Methionine and tyrosine offer a binder greasy surfaces to lean on, while glutamine, aspartate and lysine need polar partners to make up for any water they lose. The site considered here mixes both kinds across helices and loops, so a binder has to bring grease and polarity to different places a few atoms apart.

The target is an Ltp family lipoprotein from the Terrabacteria group, or possibly one domain of it: MANLPTEYKSALNKAYAYSEKMAMSKMGLYNQLTSEYGEKFSPEAAQYAIDNVKADWNSNTLIKARKYQDSMSMSPEAIRDQLTSEYGEKFTQEEADYAIQNLN

The starting binder is a nanobody: QVQLQESGGGLVQAGGSLRLSCAASGSTFPINIMGWYRQAPGKQRELVAVIYREHINYADSVKGRFTISRDNAKNTVYLQMDSLRPEDTAVYYCNAQQFRPVYREYWGQGTQVTVSS

Here is the predicted structure of the unmutated complex.
């Protein structure tokens, strides 16, 4: 948008970086952007960023699932729990279903 | 914020043992995943062992000889290395992953392990 506040543009740029580089979930990304231990964007800027980032959330979920399987030998059931946990990756149940179905 | 301090490296003869320690400090939030990686000269860094809750994994090359363990009260991970071989010679790096308050990955500076024949 032409008159977007700079903070919103900055939050969106960070959203692309985190989603692409770290395969984050949408809610994990929101937390990363707003937290006082993270990027400290306003809730409004972070919400704009997660609403406008062009991320493939299913792809990110599968990338994380494969990492847990390959690096930690976790079972599909344990991976599902890690993917959807609020203390873990914070993917949606639908995204976790996709990832588990496409896991080797 | 989180600092990882490795210790316990050194020079040892083949067949010997070493115990590495890695203490995490600088955060009141739990460290979720801890592990050990190693890098020999001219090679890529490789996983040695990782621990996360009840899940433990080892590289095939160290299974049966190395044991990872963790003291959650001290935020410290250990690697007991038995039956050491010259090919275990490498810099060993501690790795930690923290999910809260935000995702972060941390690396130690490494500790040298040298196994002489």
């Amino acid at each position: 948008m032409a008159n977007l506040p700079t903070e919103y543009k900055s939050a969106l740029n960070k959203a692309y970086a985190y989603s692409e580089k770290m395969a984050m979930s949408k809610m994990g990304l929101y937390n990363q952007l707003t937290s006082e231990y993270g990027e400290k964007f306003s809730p409004e800027a972070a919400q704009y960023a997660i609403d406008n980032v062009k991320a493939d959330w299913n792809s990110n979920t599968l990338i994380k699932a494969r990492k847990y399987q390959d690096s930690m030998s976790m079972s599909p059931e344990a991976i599902r729990d890690q993917l959807t946990s609020e203390y873990g990756e914070k993917f949606t149940q639908e995204e976790a279903d996709y990832a588990i179905q496409n896991l080797n | 914020q989180v600092q990882l301090q490795e210790s316990g490296g050194g020079l040892v003869q083949a067949g010997g043992s070493l115990r590495l320690s890695c203490a995490a400090s600088g955060s009141t939030f739990p460290i979720n995943i801890m592990g050990w990686y190693r890098q020999a000269p001219g090679k890529q860094r490789e996983l040695v062992a990782v621990i996360y809750r009840e899940h433990i994994n080892y590289a095939d090359s160290v299974k049966g000889r190395f044991t990872i363990s963790r003291d959650n009260a001290k935020n410290t991970v250990y690697l007991q290395m038995d039956s050491l071989r010259p090919e275990d010679t490498a810099v060993y790096y501690c790795n930690a992953q923290q999910f809260r308050p935000v995702y972060r990955e941390y690396w130690g500076q490494g500790t040298q392990v040298t196994v002489s024949s």

Nothing here has been measured: the structures are predictions, and every verdict on binding is inferred from them. Residues are numbered sequentially along each chain, without an antibody numbering scheme. All mutations are in the binder, and each mutant is built on and compared with the best design so far, the incumbent.

The first mutant, F99Y+R100W+V102Y, changes CDR3. F99 rests on target Q82 and G88, R100 on target Y87, and V102 on target Q32, Y37 and G38. Predicted binding is far weaker, and the model cannot place the nanobody with confidence. The added bulk may crowd the loop, but no single mutation can be blamed.

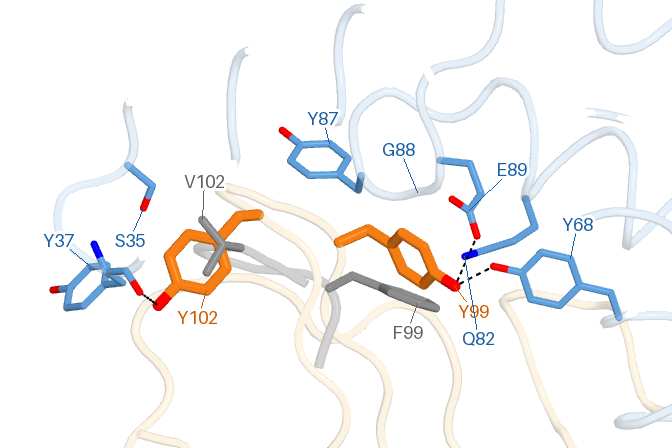
F99Y and V102Y near target Y37, Q82 and G88, with old side chains in gray, new ones in orange and target residues in blue. The close-ups each come from a single predicted structure, whose polar contacts are dashed; the text goes by what most predictions agree on, which may be fewer bonds.

In Y52L+R100Y+Y103P, CDR2's Y52 gives up a hydrogen bond to target Q82. R100 starts out against target Y87, while Y103 covers target M22 and M24 and makes a backbone hydrogen bond to Q32. This mutant outperforms the start in silico and becomes the incumbent. L52 lies against target M74 and Q82, Y100 stays on Y87, and P103 keeps only M24. Elsewhere, binder P30 meets target Y87, binder N32 hydrogen-bonds to Q82, and binder R53 forms a salt bridge with D81. Leucine plausibly suits the neighboring methionine, though the credit belongs to the set.

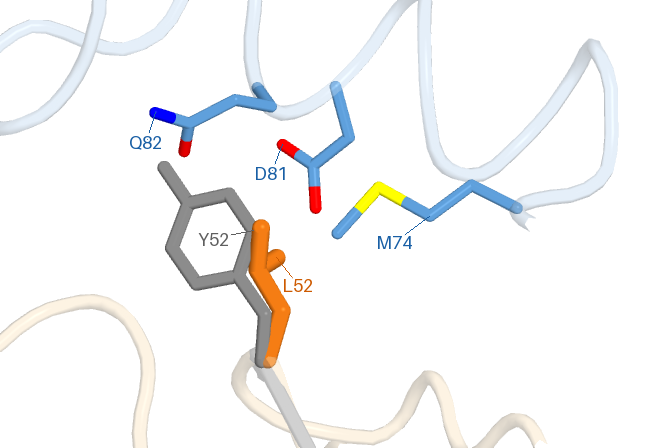
Y52L beside target M74, D81 and Q82, with the old binder laid onto the new pose.

F29M replaces a CDR1 ring that leans on target Y37. Computed binding is essentially unchanged, so the incumbent stays. M29 only grazes target Y87, suggesting that the ring's contact is dispensable.

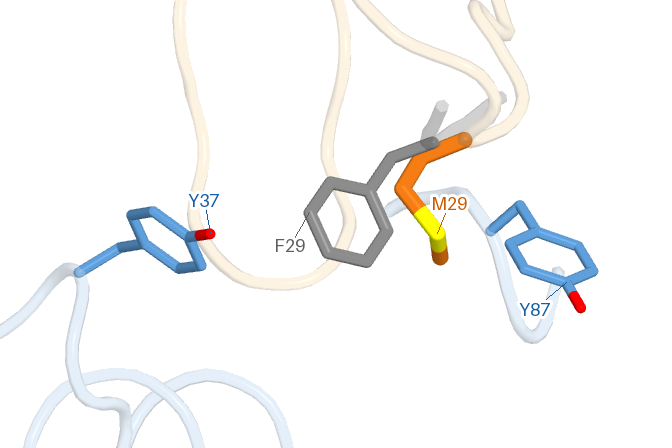
F29M with target Y37 and Y87.

H55T+Y100I+R104Y spans CDR2 and CDR3. H55 lies along target E77, A78 and D81 and hydrogen-bonds to the last, Y100 sits on target Y87, and R104 bonds to the backbone of target Y37. The mutant performs about equally in silico and is not kept. I100 holds on to Y87, but T55 and Y104 merely brush A78 and Y37. Binder R53 loses its salt bridge, while binder E54 no longer sits near the like charge of target D81, so losses and gains may cancel.

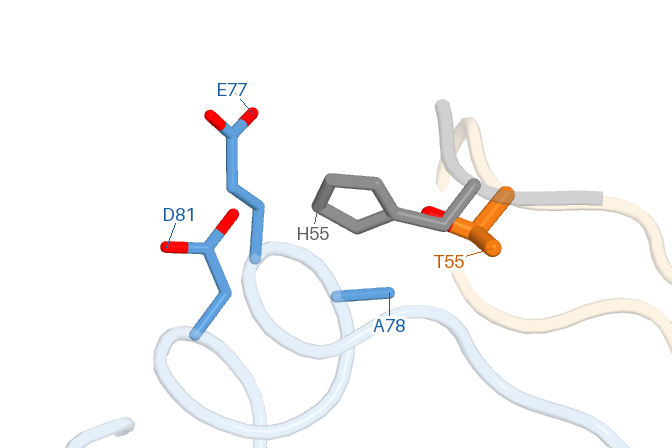
H55T beside target E77, A78 and D81.

F29R puts a charge where the ring meets target Y37. It is predicted to bind more weakly. R29 finds no lasting partner. Since methionine is tolerated here, the trouble may be the charge more than the missing ring.

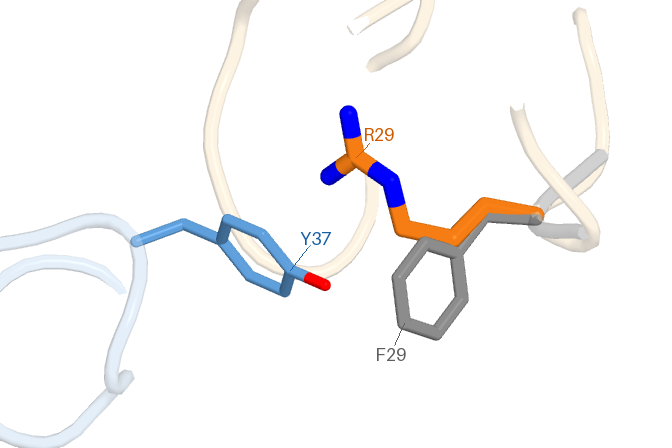
F29R and target Y37.

F99D swaps out the phenylalanine lying on target Q82, G88 and E89. Computed binding drops sharply, and no reliable pose emerges. Aspartate probably fails to fill the space, and it would bring a negative charge close to target E89.

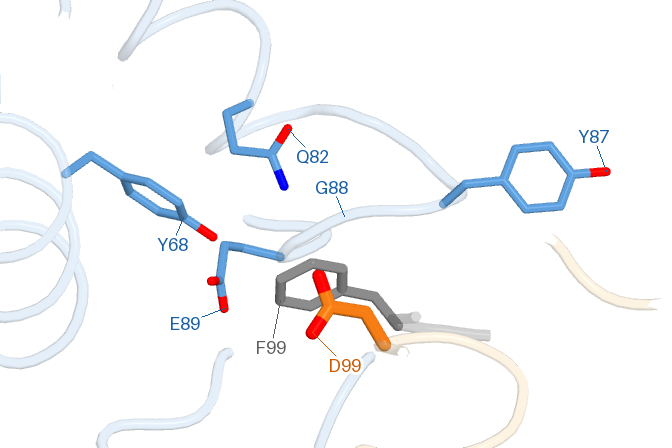
F99D among target Y68, Q82, Y87, G88 and E89.

P101M removes a CDR3 proline that rests on target Y37. The mutant underperforms badly in silico, with no trustworthy placement on the target. Proline restricts the backbone, so it may hold the loop in a shape that flexible methionine cannot maintain.

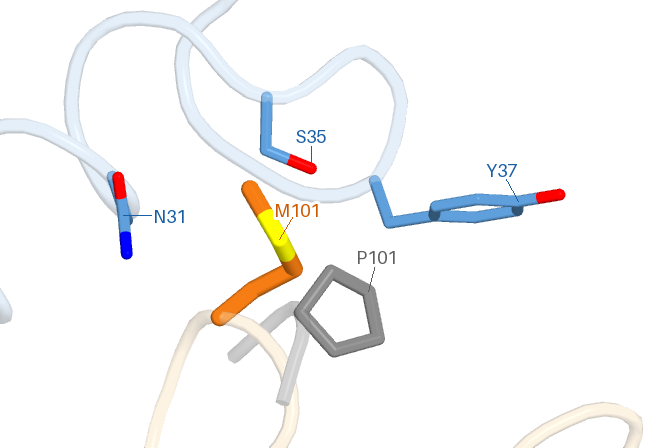
P101M near target N31, S35 and Y37.

R53M takes away the CDR2 arginine paired with target D81. Predicted binding is much weaker, and the pose becomes uncertain. Losing a positive charge beside an acid is a tempting explanation, but H55T+Y100I+R104Y loses the same salt bridge at no net cost. The arginine may matter beyond that one pairing.

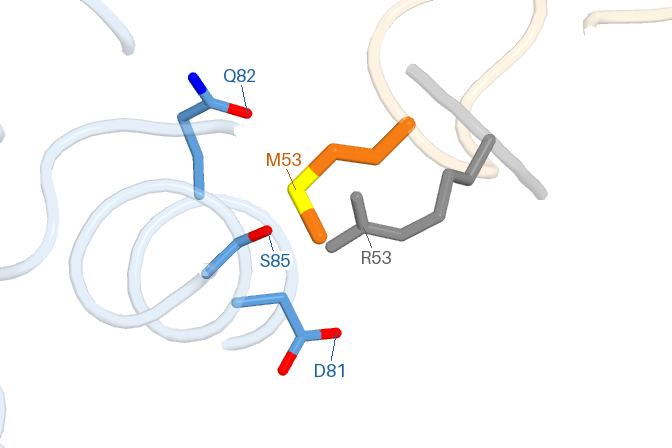
R53M with target D81, Q82 and S85.

P101V tries a compact, branched side chain in place of the proline on target Y37. Computed binding goes down steeply, again without a dependable pose. Neither a long nor a short hydrophobic residue stands in for proline, which points to its backbone geometry.

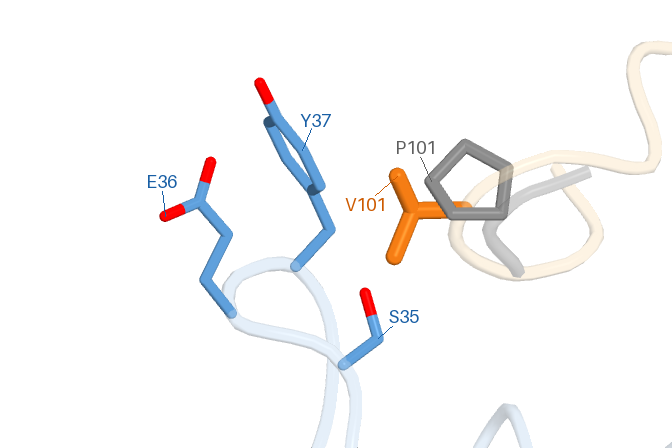
P101V near target S35, E36 and Y37, with the variant laid onto the earlier design's pose.

N32M+N57V+Y100N touches each CDR. Binder N32 hydrogen-bonds to target Q82, N57 lies against target S73, and Y100 against target Y87. Predicted binding holds level, and the incumbent remains. M32 settles on Y87 and V57 on M72, while N100 keeps Y87 and adds a hydrogen bond to target K90. These gains may be offset as binder F29 leaves target Y37 and R53 parts from D81.

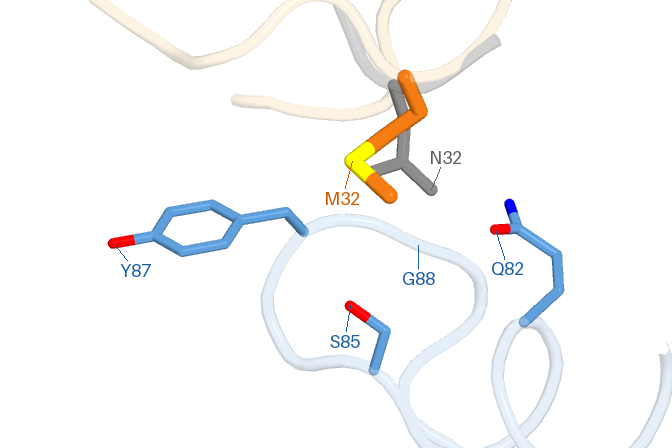
N32M beside target Q82, S85, Y87 and G88.

P103Q replaces the CDR3 proline that touches target M24. This mutant is predicted to bind more tightly and takes over as incumbent. Q103 keeps M24 and recovers the backbone hydrogen bond to target Q32 that the original tyrosine made. Unlike proline, glutamine has a backbone NH to donate, which likely helps. The binder's framework Y37 also bonds to the backbone of target S71, and the gain comes despite the loss of the R53 salt bridge.

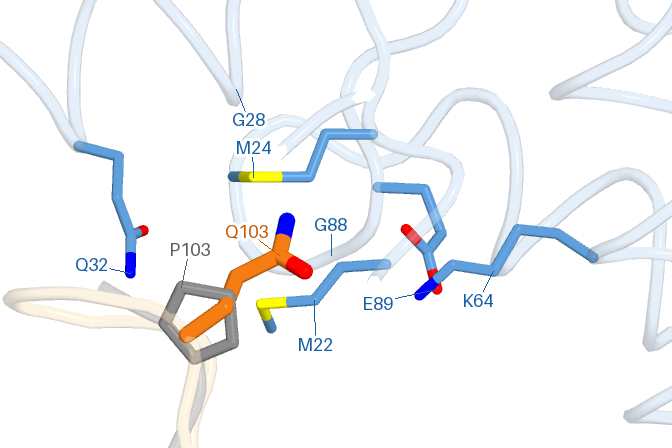
P103Q with target M22, M24, Q32 and K64.

I33T alters a CDR1 residue nestled against target M72. Predicted binding is far weaker. T33 still touches M72, so the contacts alone do not explain the drop. Perhaps a smaller side chain bearing a hydroxyl is a poor cover for methionine.

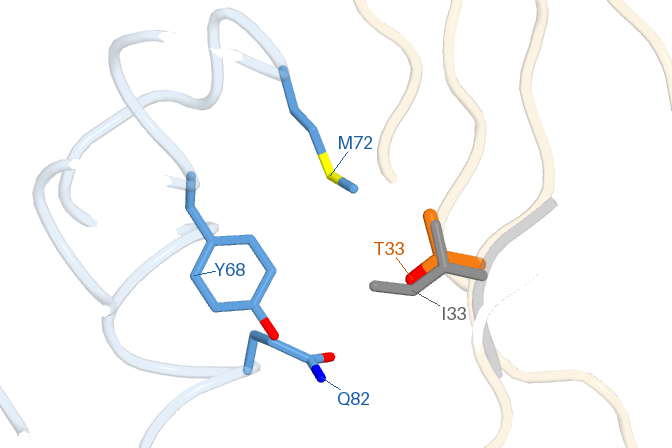
I33T beside target Y68, M72 and Q82.

H55R lengthens a CDR2 side chain that now rests on target A78. Computed binding goes up, and the mutation is carried forward. R55 keeps A78 and forms a salt bridge with target D81, while binder N57 gains a hydrogen bond to the backbone of M72. Arginine seems well suited, with a hydrocarbon stem for the alanine and a charged tip for the acid.

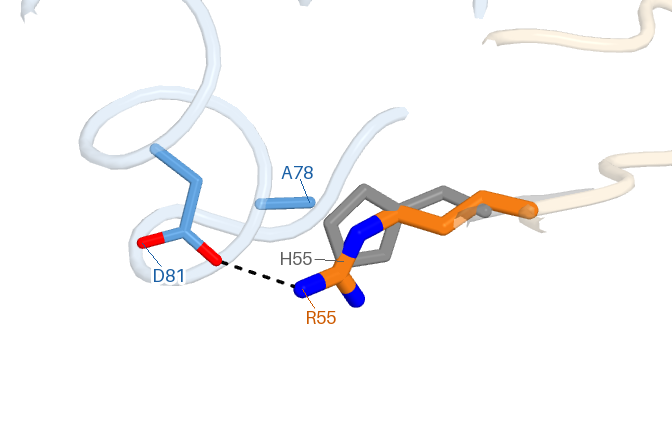
H55R with target A78 and D81.

E105A trims a CDR3 glutamate that forms a salt bridge with target K67. The mutant underperforms the incumbent in silico. A105 makes no steady contact, and binder N57 loses its bond to M72. The missing charge pair is the simplest explanation.

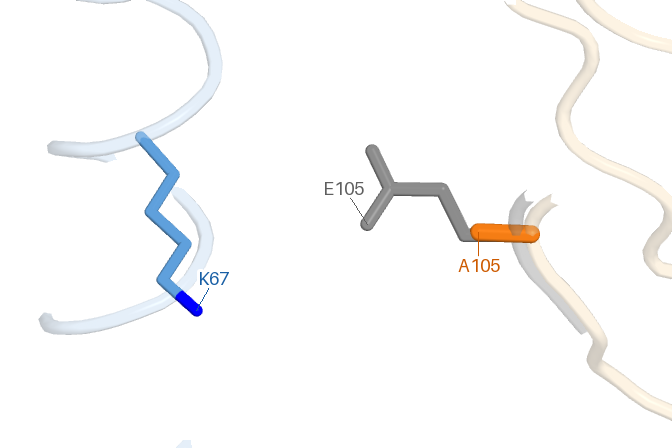
E105A and target K67.

E105M puts a long but neutral side chain in place of the same partner of target K67. Predicted binding is weaker here too. M105 has no consistent contact, so length apparently cannot substitute for charge.

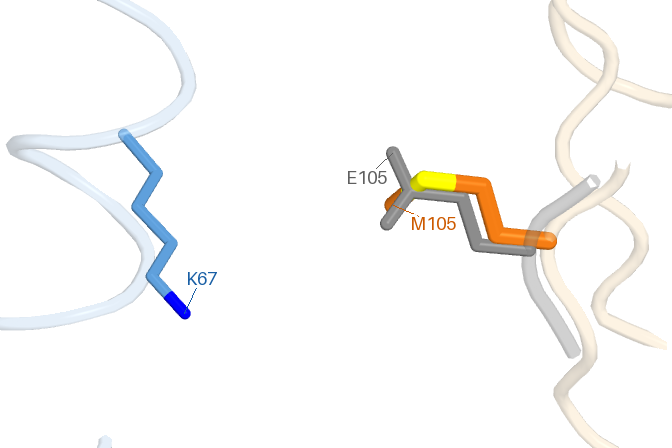
E105M and target K67.

R104Q changes the CDR3 arginine bonded to the backbone of target Y37. It makes no real difference in silico and is set aside. Q104 just skims target M22, while binder P101 picks up a backbone hydrogen bond to target S35. The arginine's bond appears to be replaceable.

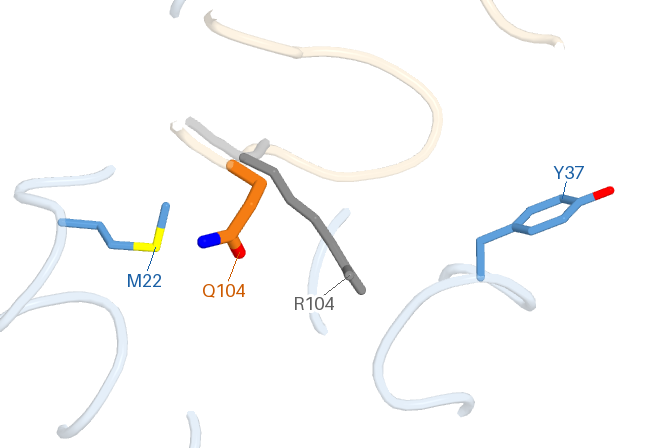
R104Q near target M22 and Y37.

F99I puts a branched aliphatic residue in place of the ring on target G88 and E89. It is predicted to bind far more weakly. I99 retains only G88. Some contacts appear elsewhere, but the binder loses hydrogen bonds from N32 to target Y87 and from P101 to target N31, along with the E105 salt bridge. Hydrophobicity alone seems insufficient, and the flat ring may seat the surrounding loops.

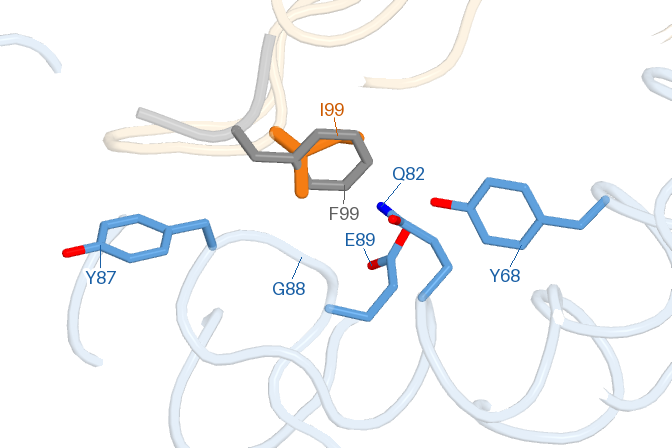
F99I among target Y68, Q82, Y87, G88 and E89.

F29Y+N57S+R104Q alters the ring on target Y37, the asparagine bonded to the backbone of target M72, and the arginine bonded to the backbone of target Y37. Computed binding goes down. Y29 stays on Y37 and S57 bonds to the backbone at M72 and S73, but Q104 has no stable partner. Binder R53 loses a hydrogen bond to target Q82, and E105 lets go of K67. R104Q is neutral alone, so the cost probably lies in the other mutations or the combination.

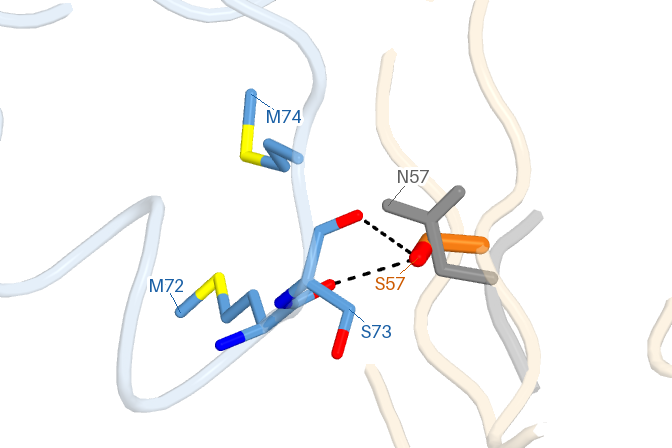
N57S beside target M72, S73 and M74.

In N57M+V102T+Q103N, the outgoing N57 bonds to the backbone of target M72, V102 sits on target Q32 and Y37, and Q103 touches target M24 and bonds through its backbone to Q32. Predicted binding falls a long way. M57 trades its hydrogen bond for contact with target M74, T102 loses Y37, and N103 keeps its predecessor's contacts. The changes at 57 and 102 are plausible causes, though neither is isolated.

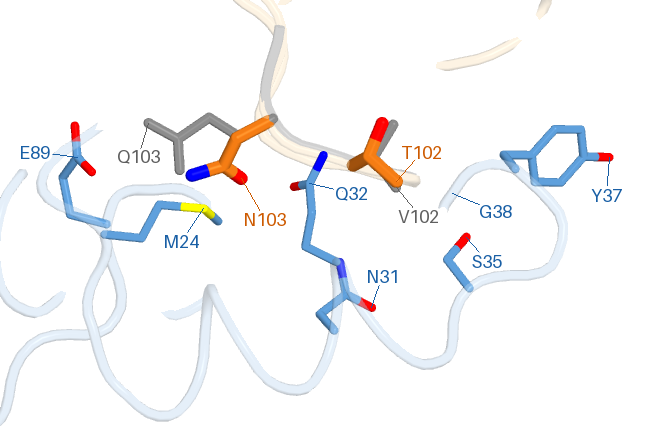
Q103N and V102T near target M24, Q32 and Y37.

The best design overall is the incumbent established by H55R. It differs from the start by Y52L+H55R+R100Y+Y103Q, has a confidently modelled interface, and is predicted to bind far more tightly.

Its sequence is: QVQLQESGGGLVQAGGSLRLSCAASGSTFPINIMGWYRQAPGKQRELVAVILRERINYADSVKGRFTISRDNAKNTVYLQMDSLRPEDTAVYYCNAQQFYPVQREYWGQGTQVTVSS

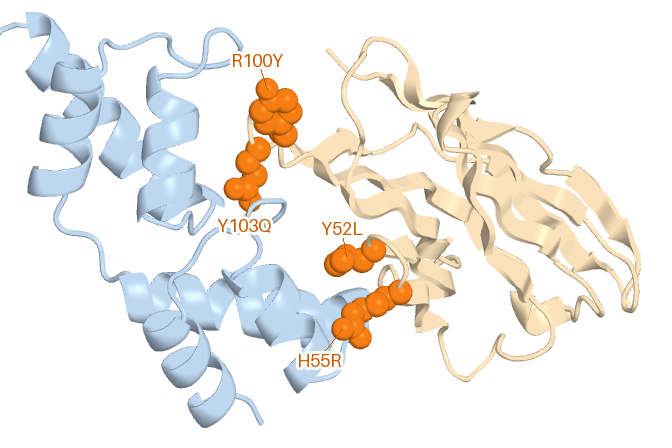
The whole final complex, with the target in pale blue, the binder in pale orange and side chains that differ from the start as orange spheres.

For this target, the predictions favor a CDR3 with phenylalanine at 99 against target G88 and E89, proline at 101 against target Y37, and a residue at 103 that can cover M24 while its backbone bonds to Q32. They favor hydrophobic cover for the target's methionines, with binder I33 on M72 and, less certainly, L52 on M74. They also favor complementary charges, namely arginine at 55 for target D81 and glutamate at 105 for target K67, along with arginine at 53 near target Q82.

Binder positions 100 and 104 look more forgiving, and 29 accepts methionine. The changes to avoid, as modelled, are arginine at 29, threonine at 33, a neutral residue at 53 or 105, and the loss of either F99 or P101, even to another hydrophobic side chain.